Fitting a nanobody to the helices of a DinB-like protein

A patch of nonpolar side chains bordered by charges of both signs poses an awkward problem. A binder has to cover the greasy part, yet any charge it shields from water needs a polar partner in return. The target here, a bacterial DinB-like domain-containing protein, presented such a patch on its helices.

Target sequence: MLEPAVVTPAGLTIARPEPGEYAPYYEGYISLITGCDILATLDGQRRQMMLLLSGRDESDGDIRYAPDKWSAKEVLGHVCDAERIFAYRALRISRGDRTPIEGFEQDDYVKNGPFARAPLAEIIEDYIAVRRATLTLLRNLDEEAWARRGVANKNEITVRALAYIIAGHELHHRRILEGKYFSRR

Starting nanobody: EVQLVESGGGLVQPGGSLTLSCAASGFTVSSYFMAWYRQAPGKKRELVAYISIGGYTDYMDSVKGRFTISRDNAKNSVYLQMNSLRAEDTAVYYCAKFNFNPSKDSSDRRNYWGQGTLVTVSS

Here is the predicted structure of the unmutated complex.
Amino acid sequence: MLEPAVVTPAGLTIARPEPGEYAPYYEGYISLITGCDILATLDGQRRQMMLLLSGRDESDGDIRYAPDKWSAKEVLGHVCDAERIFAYRALRISRGDRTPIEGFEQDDYVKNGPFARAPLAEIIEDYIAVRRATLTLLRNLDEEAWARRGVANKNEITVRALAYIIAGHELHHRRILEGKYFSRR
Amino acid sequence: EVQLVESGGGLVQPGGSLTLSCAASGFTVSSYFMAWYRQAPGKKRELVAYISIGGYTDYMDSVKGRFTISRDNAKNSVYLQMNSLRAEDTAVYYCAKFNFNPSKDSSDRRNYWGQGTLVTVSS
Repeated sequence: MLEPAVVTPAGLTIARPEPGEYAPYYEGYISLITGCDILATLDGQRRQMMLLLSGRDESDGDIRYAPDKWSAKEVLGHVCDAERIFAYRALRISRGDRTPIEGFEQDDYVKNGPFARAPLAEIIEDYIAVRRATLTLLRNLDEEAWARRGVANKNEITVRALAYIIAGHELHHRRILEGKYFSRR
Repeated sequence: EVQLVESGGGLVQPGGSLTLSCAASGFTVSSYFMAWYRQAPGKKRELVAYISIGGYTDYMDSVKGRFTISRDNAKNSVYLQMNSLRAEDTAVYYCAKFNFNPSKDSSDRRNYWGQGTLVTVSS
């Protein structure tokens, strides 16, 4: 690998995605992210998630705020699944791969996933691993790669939009965990 | 009985270094997420650093690059190496065990905290 011309996140400013860079559905996630340094935001979210979880025990992972809602473990597992999918899209598109990428059915992933039976600590360990992989994928991309456009779930999307979606999607779910799952304790 | 005993605090000049130690008993540190928190006078306690069961470490932004959390499984201990200390690092530092271990009966739902060790950074 050649040495990058720009040193780490502090040396490359990543512009926010413009509305034409993502399906309108994602505005709800992207608008939650108000910072100007998306890599710093993604990195800091690990601590924010750990702060939320630091007072929780294993049984808190089984909380459902209503009978047909995911458990807290399933929400966290969904955050991990979604990040893997969004990062996979970012990988392919950042490499100039213009092959359309299919969507996924998140309810099926949770239903068929191990999250309800897995130890909470293992899901948290997976969350850490996933975010680390996302950061190492993204932080060495050059300006051209960040701006590349591809097709996912039948919609055009840029690599930088995917980074913002990862951050906003987590923040959305973290607020639900805090407000609906853990507030009743 | 779970115990966490912090040591290594003291008075240091800006730019100096300290190593904090946390001796644990009553549980195995490698089976839990372990952390250092700090509380400055009049402020809320904040998460400074943690180390996961798998050994992954993370830090709050203001200490990243200056502080290093580590553990020694043979000594059942956790450490915080603090370099390039600043006045704003002045606080009582606490070692903590996170309570999301699935194989343990957690009738005690609080994070286990030590007594803390005072770090003062002053000229």

All structures and outcomes below were computed by a structure prediction model, and none was tested experimentally. Residues are numbered sequentially along each chain, without an antibody numbering scheme.

At the start, the nanobody's F33, Y50, F98 and F100 covered a surface built around target M50, L53, A121, I124 and I128. Its CDR2 loop made polar contacts with target E125 and R47, while CDR3 reached target D57. Each variant was built on and compared with the baseline, the best design up to that point.

With S52D+D58E, the modelled interface deteriorated sharply. Binder S52 had donated a hydrogen bond to target E125, and binder D58 had formed a salt bridge with target R47, but the variant could not be placed reliably. A carboxylate beside E125 would plausibly be repelled, although the longer acid at 58 may also have contributed.

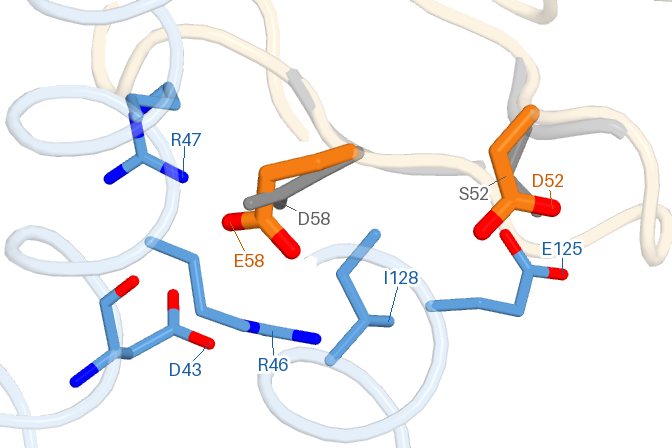
S52D+D58E overlaid on the baseline pose near target D43, R46, R47 and E125, with old side chains gray, new ones orange and target residues blue. Here and below, any dashes link polar atoms that lie close in one sampled model; only those that persist from model to model count as bonds in the text.

S52T+R109K was expected to enhance affinity and became the baseline. Threonine kept the hydrogen bond to target E125 and, with its extra methyl group, also packed against that residue. In CDR3, lysine only grazed target D57, where arginine had made a salt bridge, while binder N99 gained a backbone hydrogen bond with target E58. Neither mutation could be credited alone.

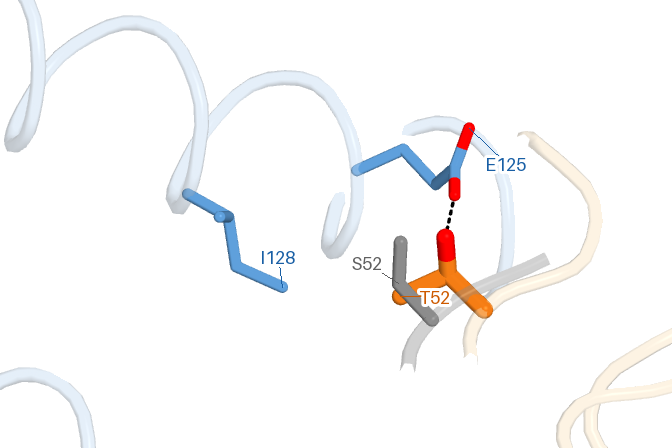
S52T beside target E125 and I128.

G54Y improved the modelled interface and was carried forward. This CDR2 glycine had bonded to target E125 through its backbone. Tyrosine preserved that bond, rested against E125 and added a hydrogen bond to target E122. Those additions apparently outweighed the loss of the N99 backbone bond and of a salt bridge between binder D58 and target R46.

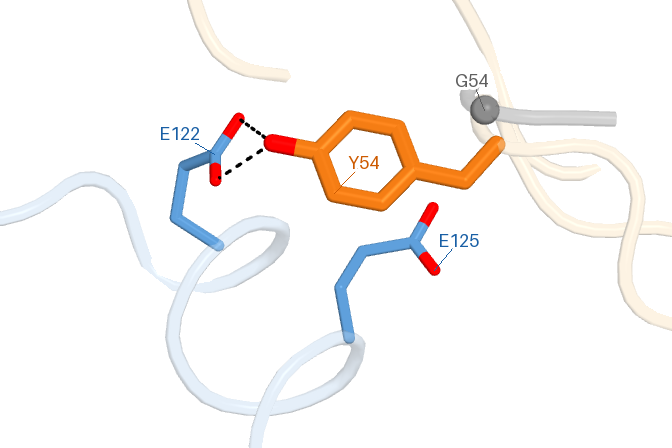
G54Y with target E122 and E125.

Y56G+Y59A left predicted affinity about the same, so the baseline stood. Glycine gave up the ring's packing against target I128 and R132, and position 59 lost its backbone bond to target R47. New contacts may have compensated, including binder M60 against R47 and a restored bridge from binder D58 to target R46.

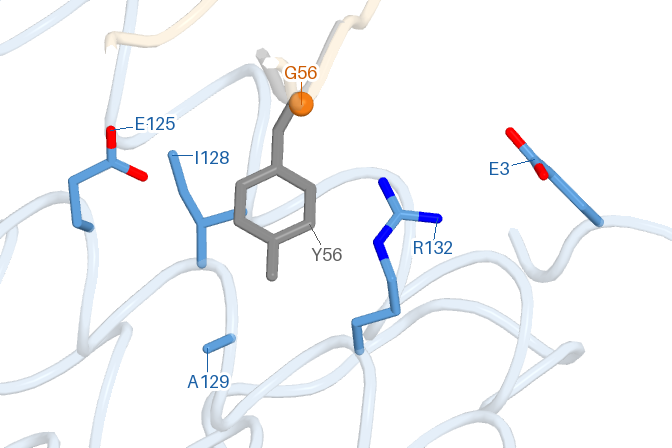
Y56G near target I128, A129 and R132.

Y50E was expected to reduce affinity greatly. The CDR2 tyrosine had lain against target M50, and with glutamate there was no dependable binding pose. The likely cost was twofold: losing a broad ring that suited methionine, and putting a charge against a nonpolar surface.

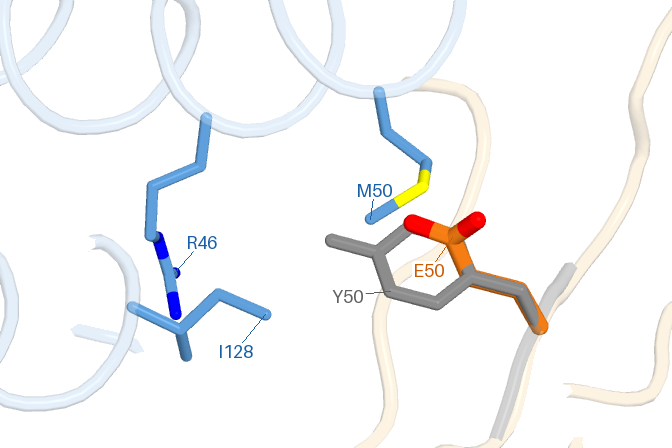
Y50E superimposed on the baseline pose, with target R46, M50 and I128.

The modelled interface deteriorated with Y54H. Histidine made the same kinds of contact as tyrosine with target E122 and E125, so the contacts did not explain the difference. Tyrosine stayed.

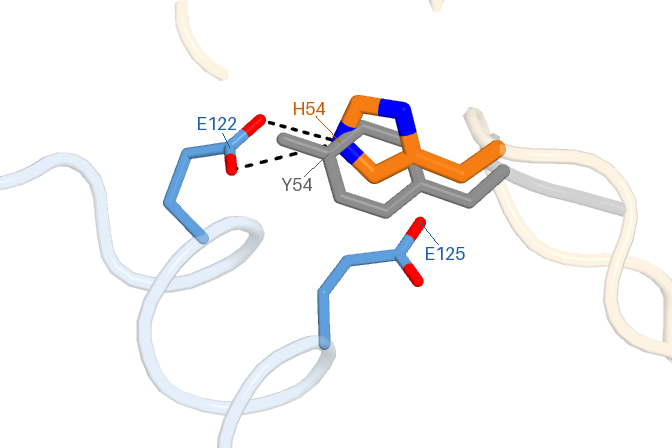
Y54H next to target E122 and E125.

For I53K+D58Q, the prediction was a large reduction in affinity, with no trustworthy pose. Binder I53 had bonded to target E125 through its backbone, which lysine could in principle also do. Glutamine, however, lacked the charge behind the salt bridge from D58 to target R47. That was a plausible cause, though the pairing left it unproven.

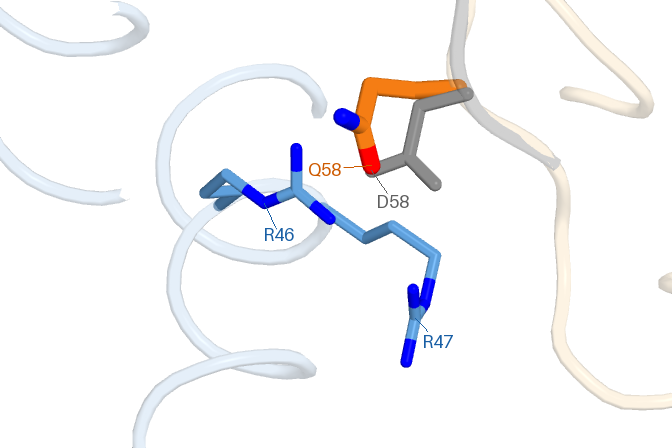
D58Q laid onto the baseline pose beside target R46 and R47.

T52R+P102Y made the modelled interface deteriorate severely, leaving the binder's placement uncertain. Threonine had bonded to target E125, and the CDR3 proline had touched target P119. Arginine might seem a natural partner for glutamate, but it may have been too long for this spot, and replacing proline could also have altered the loop.

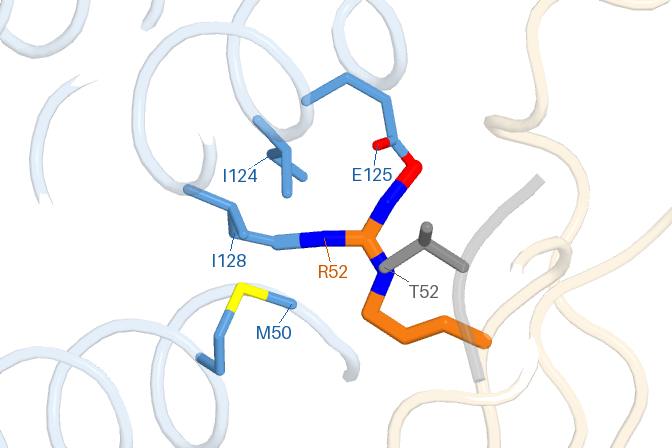
T52R among target M50, I124, E125 and I128.

F33K was expected to reduce affinity steeply. This CDR1 phenylalanine had spanned target M50, I124 and E125, and the lysine variant found no convincing pose. Even with a glutamate nearby, a flexible, charged chain was probably a poor replacement for a ring covering nonpolar residues.

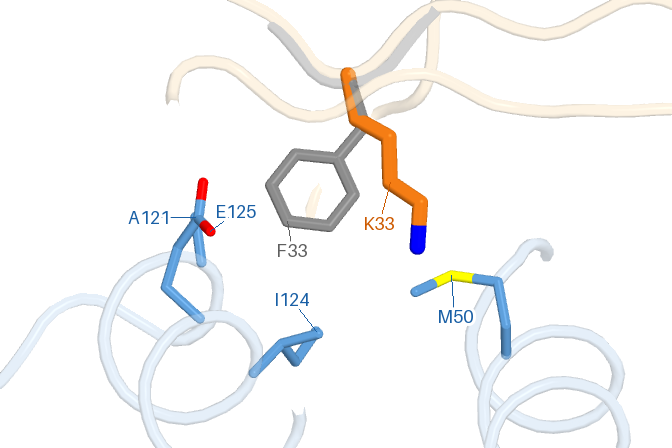
F33K overlaid on the baseline pose, with target M50, A121, I124 and E125.

Under T52Y+F98V, the modelled interface deteriorated badly. No reliable pose remained to show what became of the bond from binder T52 to target E125, or of the packing of binder F98 against target M50 and S54. Crowding at 52, a gap at 98 or both could have been responsible.

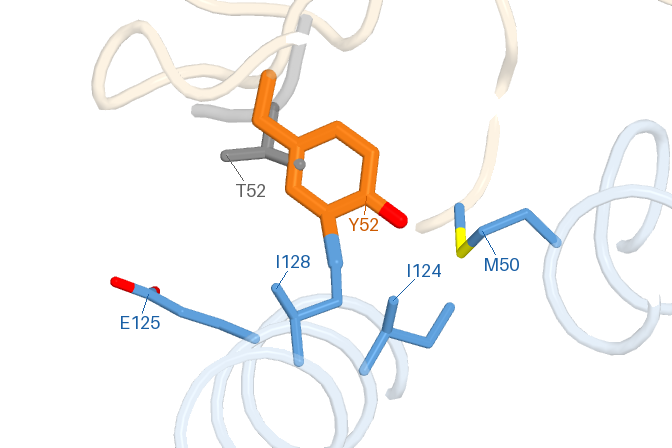
T52Y with target M50, I124, E125 and I128.

T52S+I53R was expected to reduce affinity and was not kept. Serine still bonded to target E125, and arginine retained the backbone bond there while adding a salt bridge to target E122 and packing against A121. Elsewhere, binder Y59 lost its backbone bond to target R47. An attractive new charge pair was thus no guarantee of a better design.

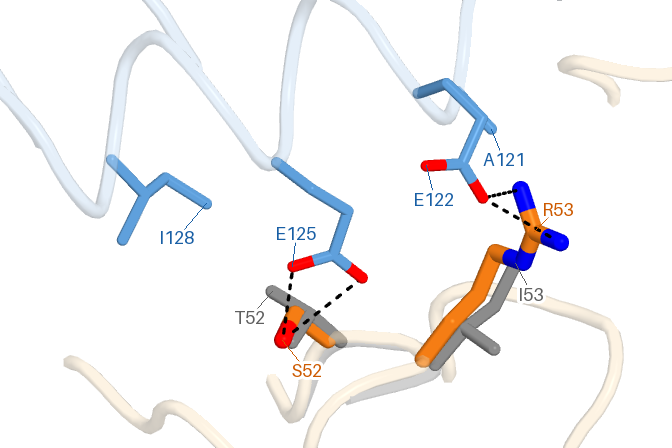
T52S+I53R near target A121, E122, E125 and I128.

With Y56W+P102F, the modelled interface improved greatly, and both mutations entered the baseline. Tryptophan offered a larger ring to the same target residues, I128 and R132. Phenylalanine exchanged proline's contact with target P119 for packing along A121, E122 and E125, and binder D58 regained its bridge to target R46. Broader aromatic coverage probably helped, since even charged side chains have carbon stems to pack against, but each mutation's share was unknown.

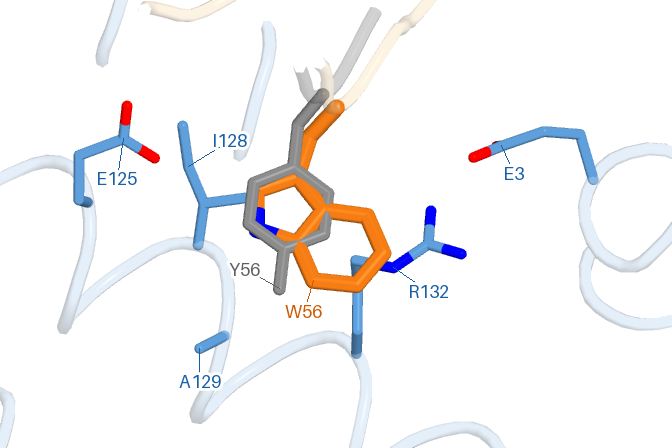
Y56W beside target I128, A129 and R132.

F102Y+K104R was expected to reduce affinity substantially. Tyrosine hydrogen-bonded to target E122 and touched P119 but left A121 and E125. In the same loop, K104 had lain against target E58 and P119 and bonded to the backbone of R117, whereas arginine merely brushed E58. Two conservative substitutions together appeared to have unsettled this part of CDR3.

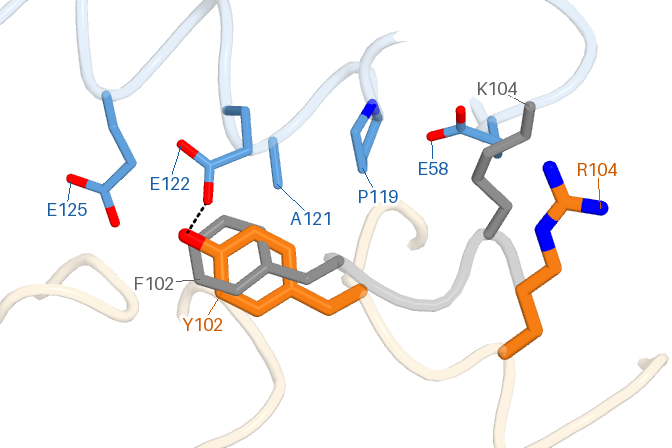
F102Y+K104R with target E58, P119, A121, E122 and E125, the baseline binder laid onto the variant's pose.

A major deterioration of the modelled interface followed T52E+N111L, which gave no credible pose. Glutamate replaced the hydroxyl that had bonded to target E125, presumably setting acid against acid as aspartate may have done earlier. Binder N111 had touched target G55, and its replacement could have added to the damage.

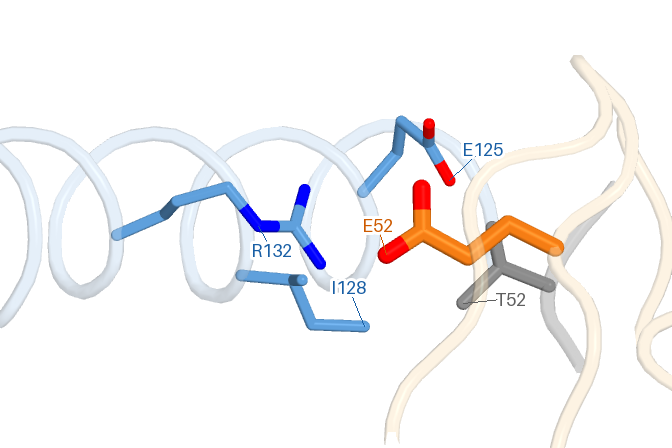
T52E near target E125, I128 and R132.

T52V+Y59H was expected to reduce affinity markedly. Valine, nearly threonine's shape but without the hydroxyl, touched target E125 and could not hydrogen-bond to it. Histidine preserved the backbone bond from 59 to target R47. This pointed toward the missing hydroxyl, without excluding an effect of Y59H.

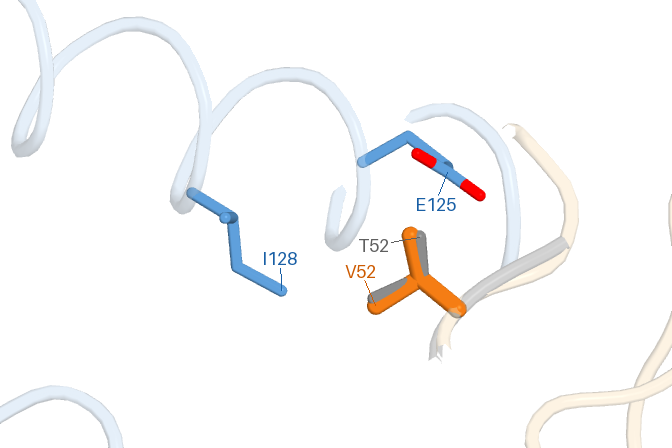
T52V alongside target E125 and I128.

The modelled interface deteriorated heavily with F100I, and the binder shifted on the target. The CDR3 ring had nestled against target L53, L120 and A121, while isoleucine only skimmed G55 and R56. Despite new backbone-directed bonds nearby, binder F33 lost target M50 and binder Y50 lost I128. Hydrophobicity alone seemed insufficient without the ring's reach and shape.

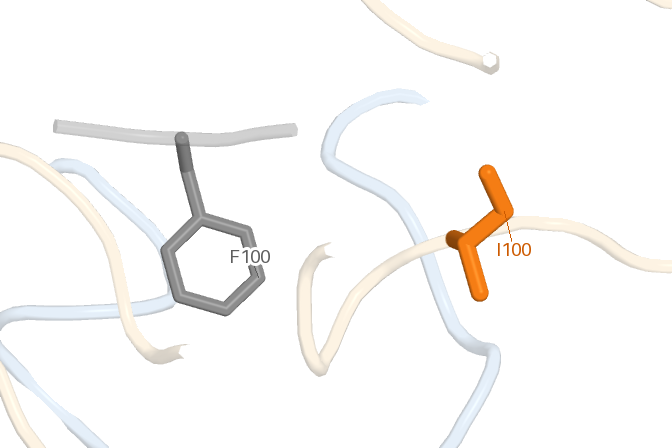
F100I, with the baseline binder superimposed on the variant's pose.

W56D+D58N was expected to reduce affinity drastically, and its pose could not be established. It removed both the ring covering target I128 and R132 and the charge paired with target R46 and R47. Because glycine at 56 had been tolerated in an earlier pair, the new acid or the neutralized 58 may have mattered beyond the loss of the ring.

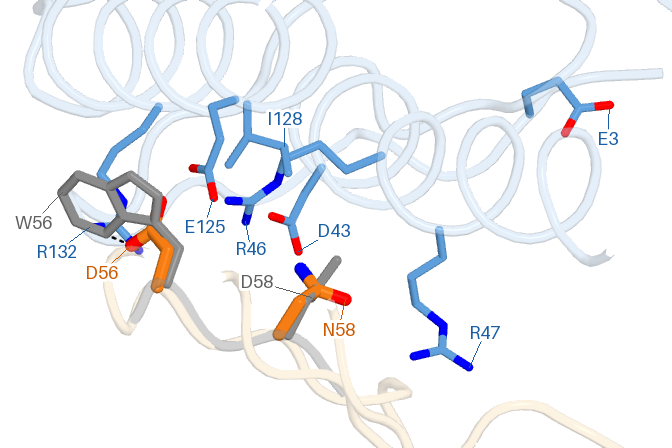
W56D+D58N laid onto the baseline pose near target R46, R47, I128 and R132.

Y50F left the modelled interface essentially unchanged in quality, and the baseline kept its tyrosine. Phenylalanine maintained the packing against target M50 and I128 and also touched R47. Together with Y50E, this suggested that the ring mattered here and the hydroxyl was dispensable.

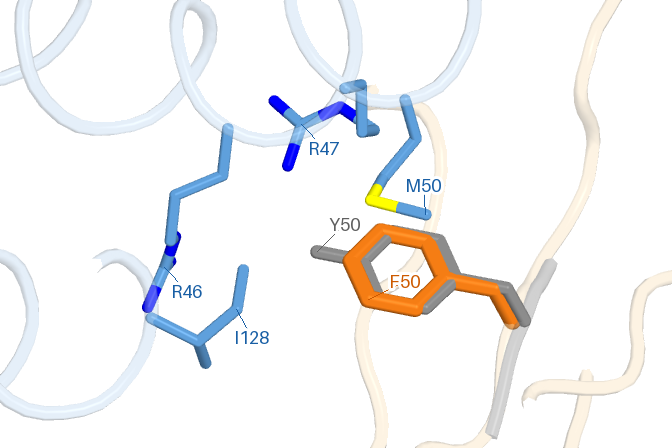
Y50F among target R46, R47, M50 and I128.

The best design overall carried S52T+G54Y+Y56W+P102F+R109K. Its interface was modelled with confidence and was greatly improved over the start.

Final sequence: EVQLVESGGGLVQPGGSLTLSCAASGFTVSSYFMAWYRQAPGKKRELVAYITIYGWTDYMDSVKGRFTISRDNAKNSVYLQMNSLRAEDTAVYYCAKFNFNFSKDSSDKRNYWGQGTLVTVSS

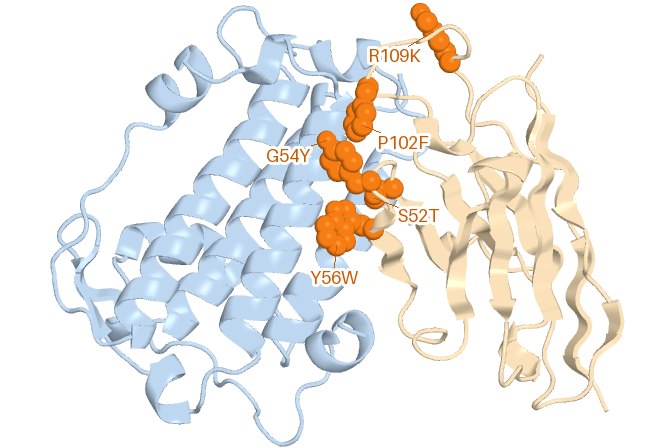
The whole final complex, with the target pale blue, the binder pale orange and side chains that differ from the start as orange spheres.

Taken together, the predictions favored aromatic cover for the target's nonpolar patch: phenylalanine at binder positions 33 and 100, and either tyrosine or phenylalanine at 50. Binder F98 shared this surface, though it was only changed in a pair. Around that center, they favored tyrosine over glycine or histidine at 54, facing target E122 and E125, and the combination of tryptophan at 56 with phenylalanine at 102, with K104 retained.

The polar preferences rested on paired mutations and were less certain. They pointed to a small hydroxyl side chain at 52, preferably threonine, to meet target E125, and aspartate at 58 to meet target R46 and R47. The changes to avoid, by these predictions, were charges in place of the rings at 33 and 50, a shorter branched side chain at 100, replacement of the aspartate at 58, and anything bulky, charged or unable to hydrogen-bond at 52.